Editing a minibinder against the LAMTOR2 homolog of Caenorhabditis elegans

The starting design was a 67-residue minibinder that laid one strand alongside a strand of its target, the Ragulator complex protein LAMTOR2 homolog from Caenorhabditis elegans, and rested two helices against a neighboring target helix. All structures and binding effects described here, however plausible, were computed rather than measured.

Target sequence: MLKQKALVDVLGQVNTSGVDGSWLFNKEGLLLAYVGSEQKAVASNVSSALIASVWAALERRANDLKETILVLENGVIGCTLVARTMLLAVKADKSADLGMVRAKLHTLAAYLEQPILSISHDLG

Starting design: SLSVLERDRLQYVPAYGDNPDVGVRVISLKELIEILEENDIGGDPNNRLAISVFKSAYEELEKRKKQ

Structure prediction before any mutation:
């Protein structure tokens, strides 16, 4: 069974080189795990709900949505789908290379694919 | 904390699932707000929060353009 501490350890591995937050949540915005500052834990729930709403709206228009990138004043948020059921997001500072952000996002999503699928199977 | 978009855009990559030729589409912040408003069918609080956040960001960007 995948435990929250294991998720936190895995999410924390990409928080380098300008990436300063990573979080995993479902398509409704319910936060499963977050790594970043403690004060941002509540903001991460708001952010996951925000990102999930954007995802849902765009998914209705683009059927097979795989990735979103929000370019913000203070940074970049990349988001992608994991195991067809979960959303993975990372936040990087505004100087971060978009290619690096996307690469970390894709690598982390690939890393999480089988663990998330195992949770879905156990619940089934 | 909320951030104001530095540029009036959102980048997204439509899914390529088993179709690798799907490219990146760029939409403006205004277009994103319109899409979210069209999706506000059942009064979902999370969707309404998103609309409010992005409208505030859009208004801030418009103010900066006039300066």
């Amino acid at each position: 069974m995948l435990k929250q501490k294991a998720l936190v350890d895995v999410l924390g591995q990409v928080n380098t080189s300008g990436v300063d937050g990573s979080w995993l949540f479902n398509k409704e915005g319910l936060l499963l795990a977050y790594v970043g500052s403690e004060q941002k834990a509540v903001a991460s729930n708001v952010s996951s709900a925000l990102i999930a709403s954007v995802w849902a709206a765009l998914e209705r228009r683009a059927n097979d949505l795989k990735e979103t990138i929000l370019v913000l004043e203070n940074g970049v948020i990349g988001c992608t789908l994991v195991a067809r059921t979960m959303l993975l997001a990372v936040k990087a500072d505004k100087s971060a290379d978009l290619g690096m952000v996307r690469a970390k996002l894709h690598t982390l999503a690939a890393y999480l694919e089988q663990p998330i699928l195992s949770i879905s199977h156990d619940l089934g | 904390s909320l951030s104001v978009l530095e540029r009036d855009r959102l980048q997204y990559v439509p899914a390529y699932g088993d179709n690798p030729d799907v490219g990146v589409r760029v939409i403006s912040l205004k277009e994103l707000i319109e899409i979210l408003e069209e999706n506000d069918i059942g009064g979902d609080p999370n969707n309404r929060l998103a609309i409010s956040v992005f409208k505030s960001a859009y208004e801030e960007l418009e103010k900066r353009k006039k300066q």

The binder's Gln11 and Val13 made backbone hydrogen bonds to the target strand at Lys66, Glu67 and Ile69. Between them, Tyr12 lay against target Leu58, Leu65 and Thr68. From the binder's helices, Leu32, Ile35, Val53 and Phe54 covered a hydrophobic stripe formed by target Leu50, Val54, Ala57 and Leu58. Salt bridges joined binder Glu38 to target Arg61 and binder Arg64 to target Glu73.

Versus the starting design, Gln11Lys + Gly17Tyr + Gly23Asp was predicted to bind worse, with some doubt. Binder Gln11 had paired with target Ile69, Gly17 had grazed target Lys66, and Gly23 had lacked a lasting partner. The mutant could not be placed reliably on the target, so contacts could not explain the result. The starting design was kept.

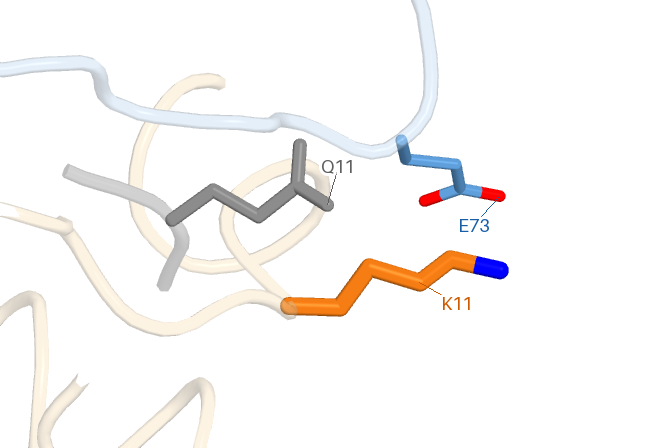
Gln11Lys near target Glu73, with the old binder overlaid on the new pose, the old side chain gray, the new one orange and the target blue. Only one of the repeated predictions is pictured each time, with dashes for its possible hydrogen bonds; the discussion ignores those that don't recur across predictions.

Edited by Gly17Ser alone, the binder was predicted to hold the target less strongly, again with some doubt. The faint contact with target Lys66 gave way to an uncertain placement. Glycine allows backbone angles that serine disfavors, but nothing showed that this mattered here, and the edit was dropped.

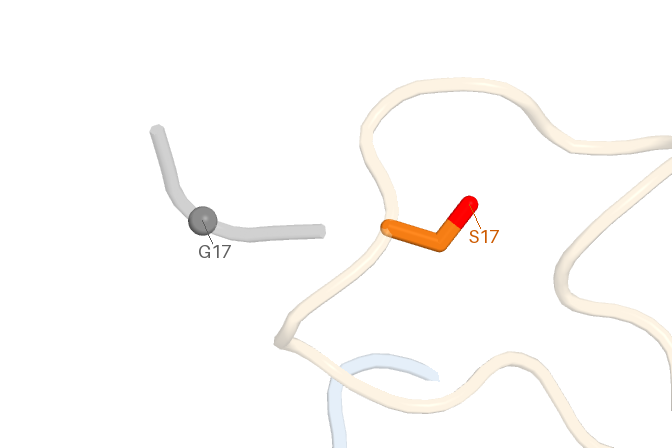
Gly17Ser, with the old binder overlaid on the new pose and no target residue close enough to draw.

The Val4Ile + Arg9Ala + Tyr12Phe mutant was computed to bind more tightly than the starting design. The binder resettled, moving position 4 from target Glu73 to Leu72, a more natural partner for a hydrophobic side chain. Position 9 stayed peripheral, and Phe12 only brushed target Glu67, Thr68 and Ile69. No single edit could take the credit, and all three were carried forward as the best design so far.

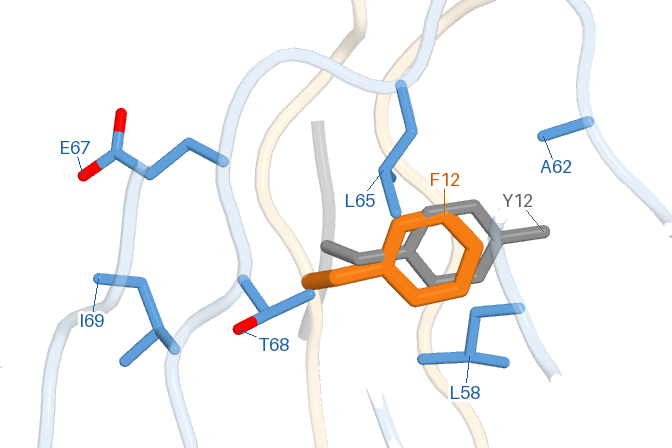
Tyr12Phe among target Leu58, Ala62, Leu65, Glu67, Thr68 and Ile69.

The Leu36Ile mutant's predicted affinity sank far below that of the best design so far. Leu36, in the binder's first helix, had rested on target Ala57, whereas the mutant had no dependable placement. Isoleucine branches next to the backbone, which may have suited neither the helix nor the close approach to alanine. Leucine stayed.

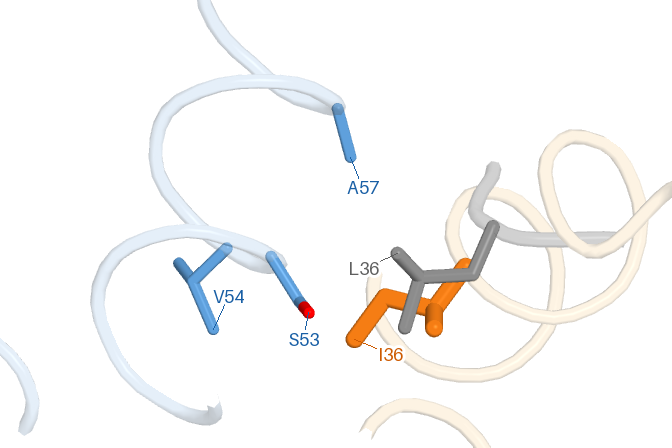
Leu36Ile beside target Ser53, Val54 and Ala57.

Ile4Glu + Leu5Ile + Tyr16Phe seemed to hurt binding in the prediction. In the binder's N-terminal loop, Glu4 paired with the backbone of target Glu73, while position 5 slid from target Leu70 to Leu72. On the strand, Phe16 met target Asn63 and lost the backbone hydrogen bond that Tyr16 had made to target Lys66. New loop contacts apparently did not compensate, and the edits were discarded.

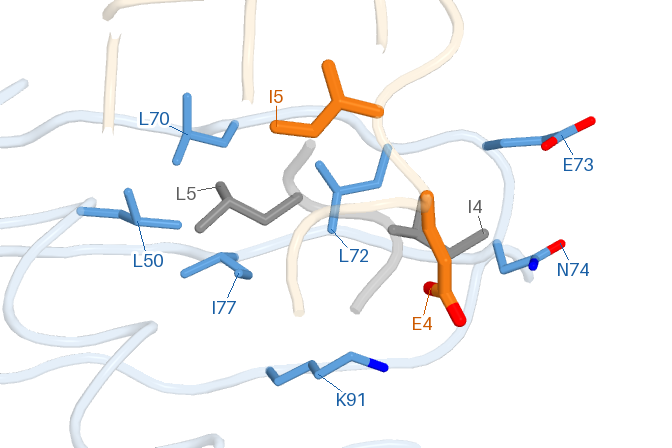
Ile4Glu and Leu5Ile with target Leu50, Leu70, Leu72, Glu73 and Asn74.

Against the target, the modelled Ile4Val + Val13Arg form performed on a par with the best design so far. Binder Val4 made a backbone hydrogen bond to target Glu73. Arg13 reached target Glu67, Ile69 and Arg102, where valine had only skimmed Glu67. Repulsion between the arginines may have offset the added contact. Neither edit was kept.

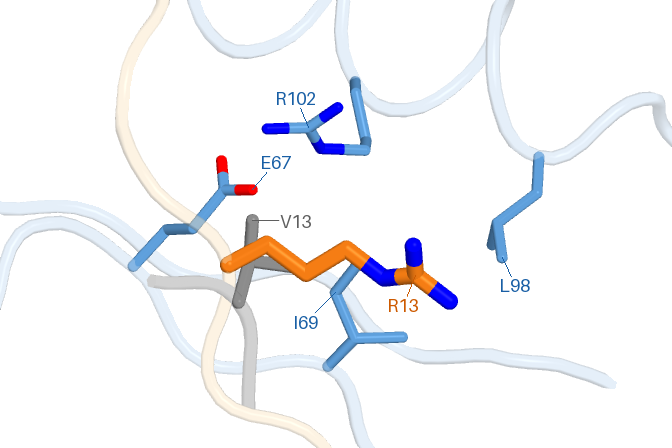
Val13Arg with target Glu67, Ile69, Leu98 and Arg102.

Versus the best design so far, Phe12Tyr + Val22Ile was predicted to bind worse. The restored tyrosine returned to target Leu58, Leu65 and Thr68, but the binder moved and its Leu49 came off target Leu50. Loop position 22 made no consistent contact in either form. Fuller contact at one residue thus did not ensure a better interface, and both edits were dropped.

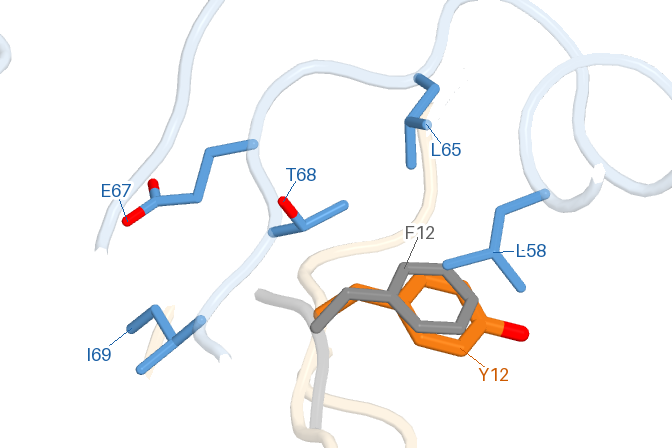
Phe12Tyr with target Leu58, Leu65, Glu67, Thr68 and Ile69.

Edited by Gly17Ser + Asn39Phe, the binder was expected to hold the target more strongly. Ser17 lightly touched target Lys66. In the first helix, position 39 moved from target Ala57 to Arg60, whose long side chain can support an aromatic ring. The binder lost its salt bridge to target Arg61, but its Ser3 gained target Val46 and Ser47, and its Ile4 backbone bonded to target Glu38. Since Gly17Ser alone had probably hurt, Phe39 was a plausible contributor, though it was never tested alone. Both edits were carried forward.

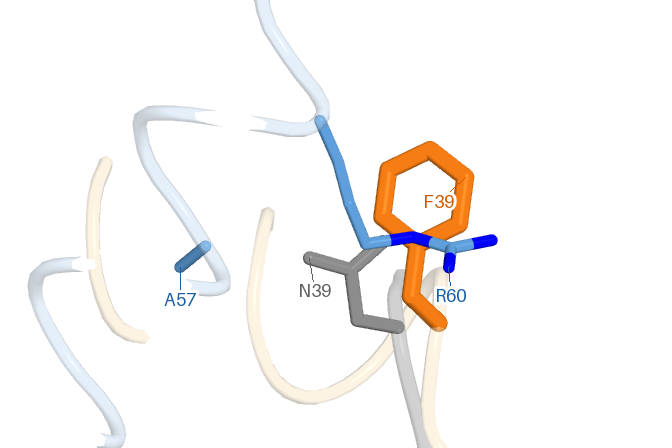
Asn39Phe beside target Ala57 and Arg60.

The Phe12Tyr mutant was computed to bind far less tightly than the best design so far. Binder Phe12 had by now settled against target Val54 and Leu70, and with tyrosine no trustworthy arrangement emerged. The residues differ only by a hydroxyl, which was presumably costly to bury between nonpolar side chains. Phenylalanine remained.

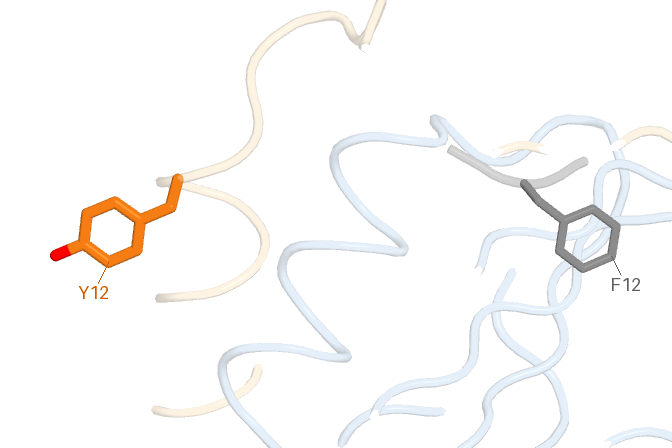
Phe12Tyr, with the old binder overlaid on the new pose and no target residue near enough to show.

The Ile4Glu mutant's predicted affinity fell below that of the best design so far. Binder Ile4 had nestled among target Trp23, Glu38, Ile77 and Lys91. Glutamate instead formed a salt bridge with target Lys40, and the loop's Ser3 and Leu5 changed partners too. The new charge pair was apparently a poor trade for that packing, and isoleucine was retained.

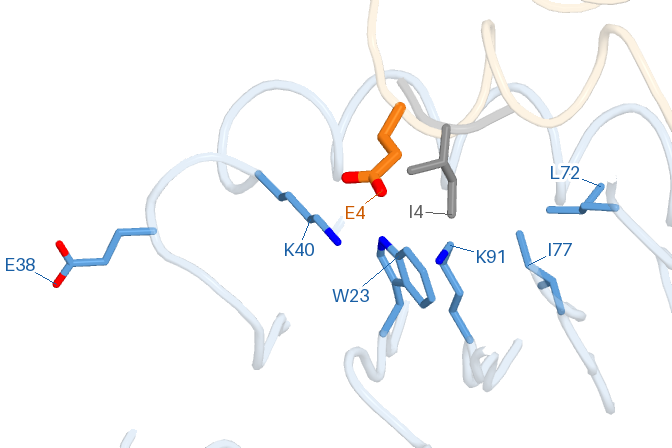
Ile4Glu with target Trp23, Glu38, Lys40, Leu72, Ile77 and Lys91.

Gln11Lys + Phe12Tyr appeared to hurt modelled binding badly. Binder position 11 lost its backbone pairing with target Val71, and position 12 left target Val54 and Leu70 for Arg102 and His106 as the binder docked in a different way. Phe12Tyr alone had already caused a large predicted loss, so the lysine's share was unclear. Neither edit was adopted.

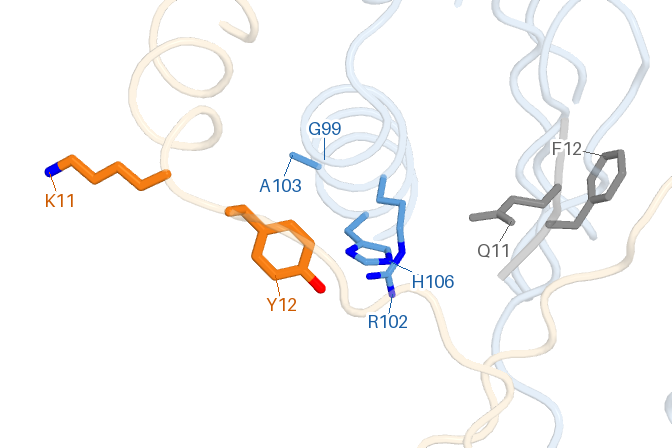
Gln11Lys and Phe12Tyr near target Gly99, Arg102, Ala103 and His106, with the old binder overlaid on the new pose.

Against the target, the Phe39Asp form was predicted to perform worse than the best design so far. Where the ring had leaned on target Arg60, aspartate made salt bridges with both Arg60 and Arg61. However, the binder moved, and its Ser3 and Ile4 lost their hydrogen bonds to target Ser47 and Glu38. Surface salt bridges compete with water and may have repaid too little. Phe39 stayed.

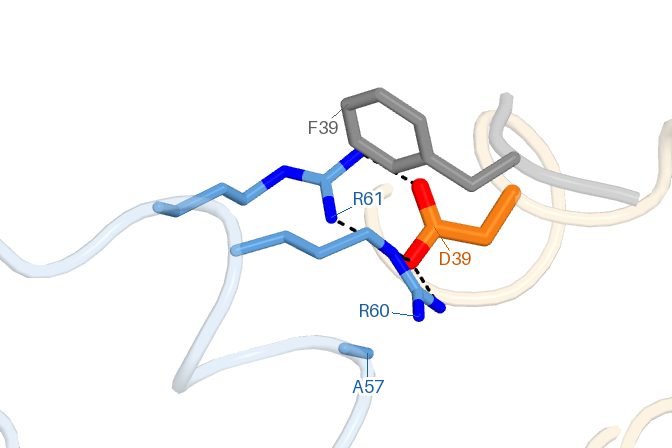
Phe39Asp beside target Ala57, Arg60 and Arg61.

Versus the best design so far, Ile4Tyr was computed to bind far worse. The tyrosine lay against target Lys40 and Ala43, away from isoleucine's niche by target Trp23, and binder Ser3 lost its hold on target Val46 and Ser47. The ring was perhaps too bulky for that niche, and the edit was rejected.

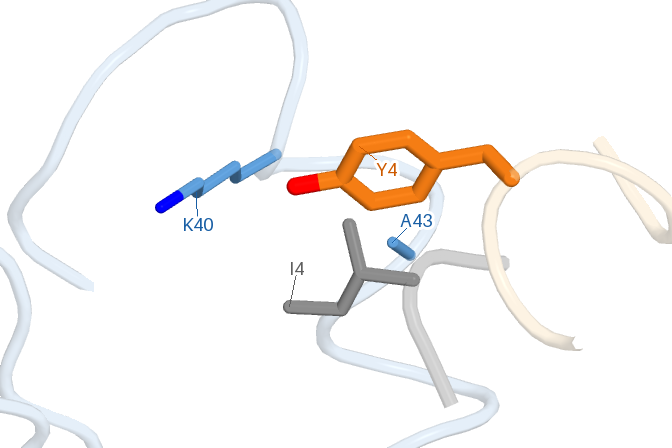
Ile4Tyr near target Lys40 and Ala43, with the old binder overlaid on the new pose.

Edited by Pro14Ile, the binder was predicted to hold the target far more strongly. Pro14, within the pairing strand, had touched target Leu58, but proline has no amide hydrogen to donate. Ile14 made a backbone hydrogen bond to target Ile69 and also lay against it. Nearby, binder Phe12 now paired with target Val71, and Val13 faced target Val54 and Leu70. Replacing proline with a residue that favors strands likely allowed more regular pairing. This mutant became the best design so far.

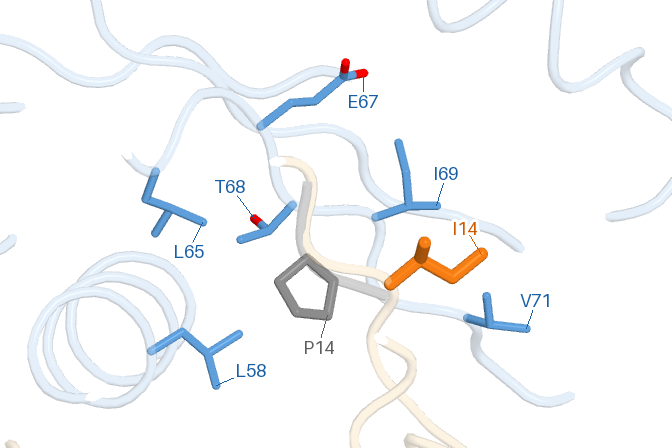
Pro14Ile with target Leu58, Leu65, Glu67, Thr68, Ile69 and Val71.

The Ile27Ala mutant was modelled as binding about as tightly as the best design so far. Shortening this side chain in the binder's second strand left only a glancing contact with target Leu58, and binder Ser17 lost its hydrogen bonds to the backbone of target Asn63 and Asp64. These contacts seemed dispensable, but with nothing gained, Ile27 stayed.

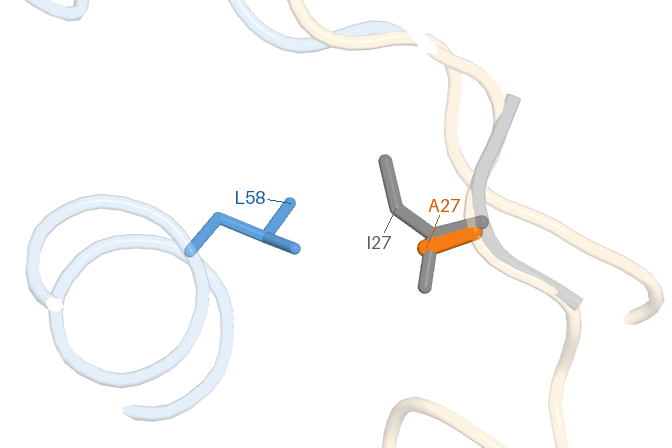
Ile27Ala beside target Leu58.

The Ala9Ile + Gln11Val mutant's predicted affinity dropped below that of the best design so far. The two positions kept their backbone hydrogen bonds to target Glu73 and Val71, so local contacts explained little. Position 9 no longer nestled against target Glu73, and binder Ser3 left target Ala43, Val46 and Ser47, hinting at a disturbed loop. Both edits were set aside.

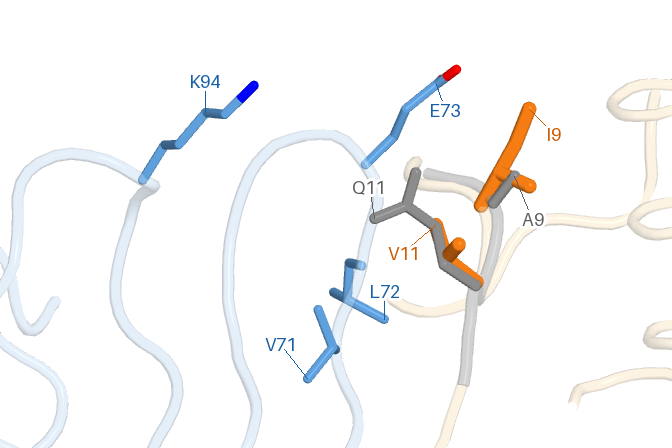
Ala9Ile and Gln11Val with target Val71, Leu72, Glu73 and Lys94.

Ile4Tyr + Ala15Arg + Tyr16Asn seemed to hurt computed binding severely. Binder Tyr4 abandoned the niche by target Trp23 for the stretch from Val71 to Gly75. Arg15 formed a salt bridge with target Glu67 and took over position 16's backbone pairing, but came close to target Arg102. Asn16 made only faint contacts. Ile4Tyr had been very damaging before and may have been again, though the effects could not be separated. None was kept.

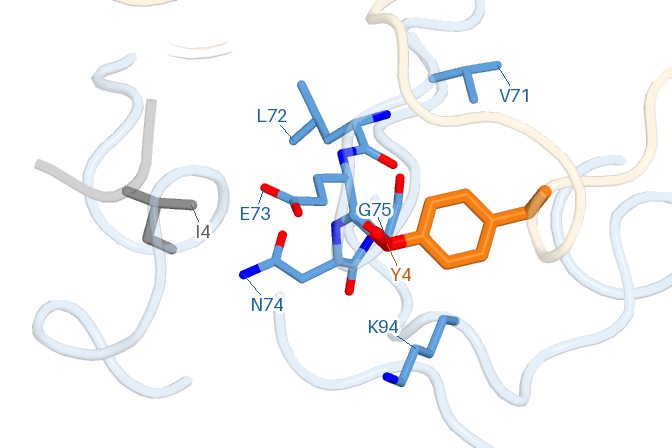
Ile4Tyr near target Val71 through Gly75 and Lys94, with the old binder overlaid on the new pose.

Against the target, the Ser3His + Asp8Trp + Tyr16Trp form was predicted to perform slightly worse than the best design so far. Binder Trp16 preserved tyrosine's contacts and added target Ile69. Trp8 traded hydrogen bonds with target Glu73 and Asn74 for contact with Ser47, Leu50 and Ile77. Meanwhile, binder His3 came free and Ile4 left target Trp23 and Glu38. Gains and losses may have nearly cancelled, and the edits were not taken up.

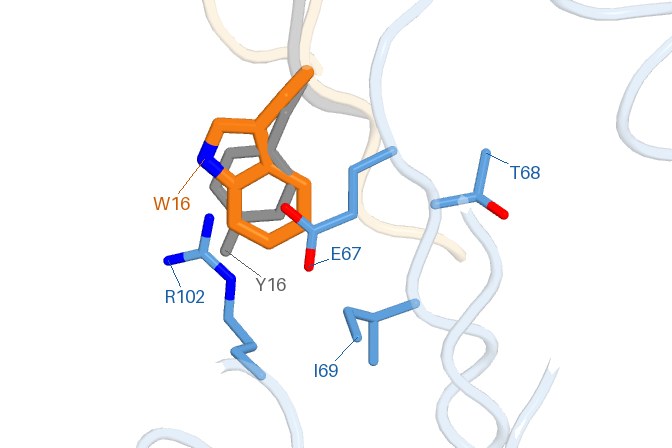
Tyr16Trp with target Glu67, Thr68, Ile69 and Arg102.

The best design overall carried Val4Ile + Arg9Ala + Tyr12Phe + Pro14Ile + Gly17Ser + Asn39Phe. It was predicted to bind far better than the start, with a confidently modelled interface.

Final design: SLSILERDALQFVIAYSDNPDVGVRVISLKELIEILEEFDIGGDPNNRLAISVFKSAYEELEKRKKQ

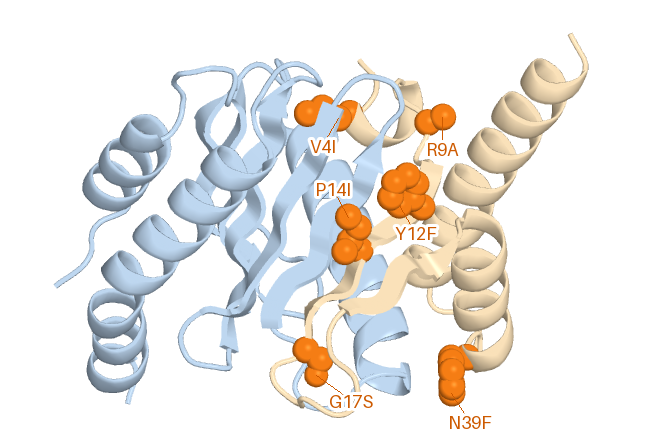
The whole final complex, with the target pale blue, the binder pale orange and the side chains that differ from the start as orange spheres.

The predictions favored, above all, an uninterrupted binder strand paired with the target from Lys66 to Val71. That meant a strand-forming residue such as isoleucine at binder position 14, alongside phenylalanine at 12, a hydrophobic residue at 13 and an aromatic one at 16. In the binder's loop, they favored an aliphatic residue at 4 near target Trp23, flanked by Ser3 and Leu5. In its helices, they favored leucine at 36, phenylalanine over aspartate at 39, and continued hydrophobic cover of target Leu50, Val54 and Ala57. They argued against proline at binder position 14, tyrosine at 12, glutamate or tyrosine at 4, isoleucine at 36, and salt bridges gained at the cost of dislodging the N-terminal loop.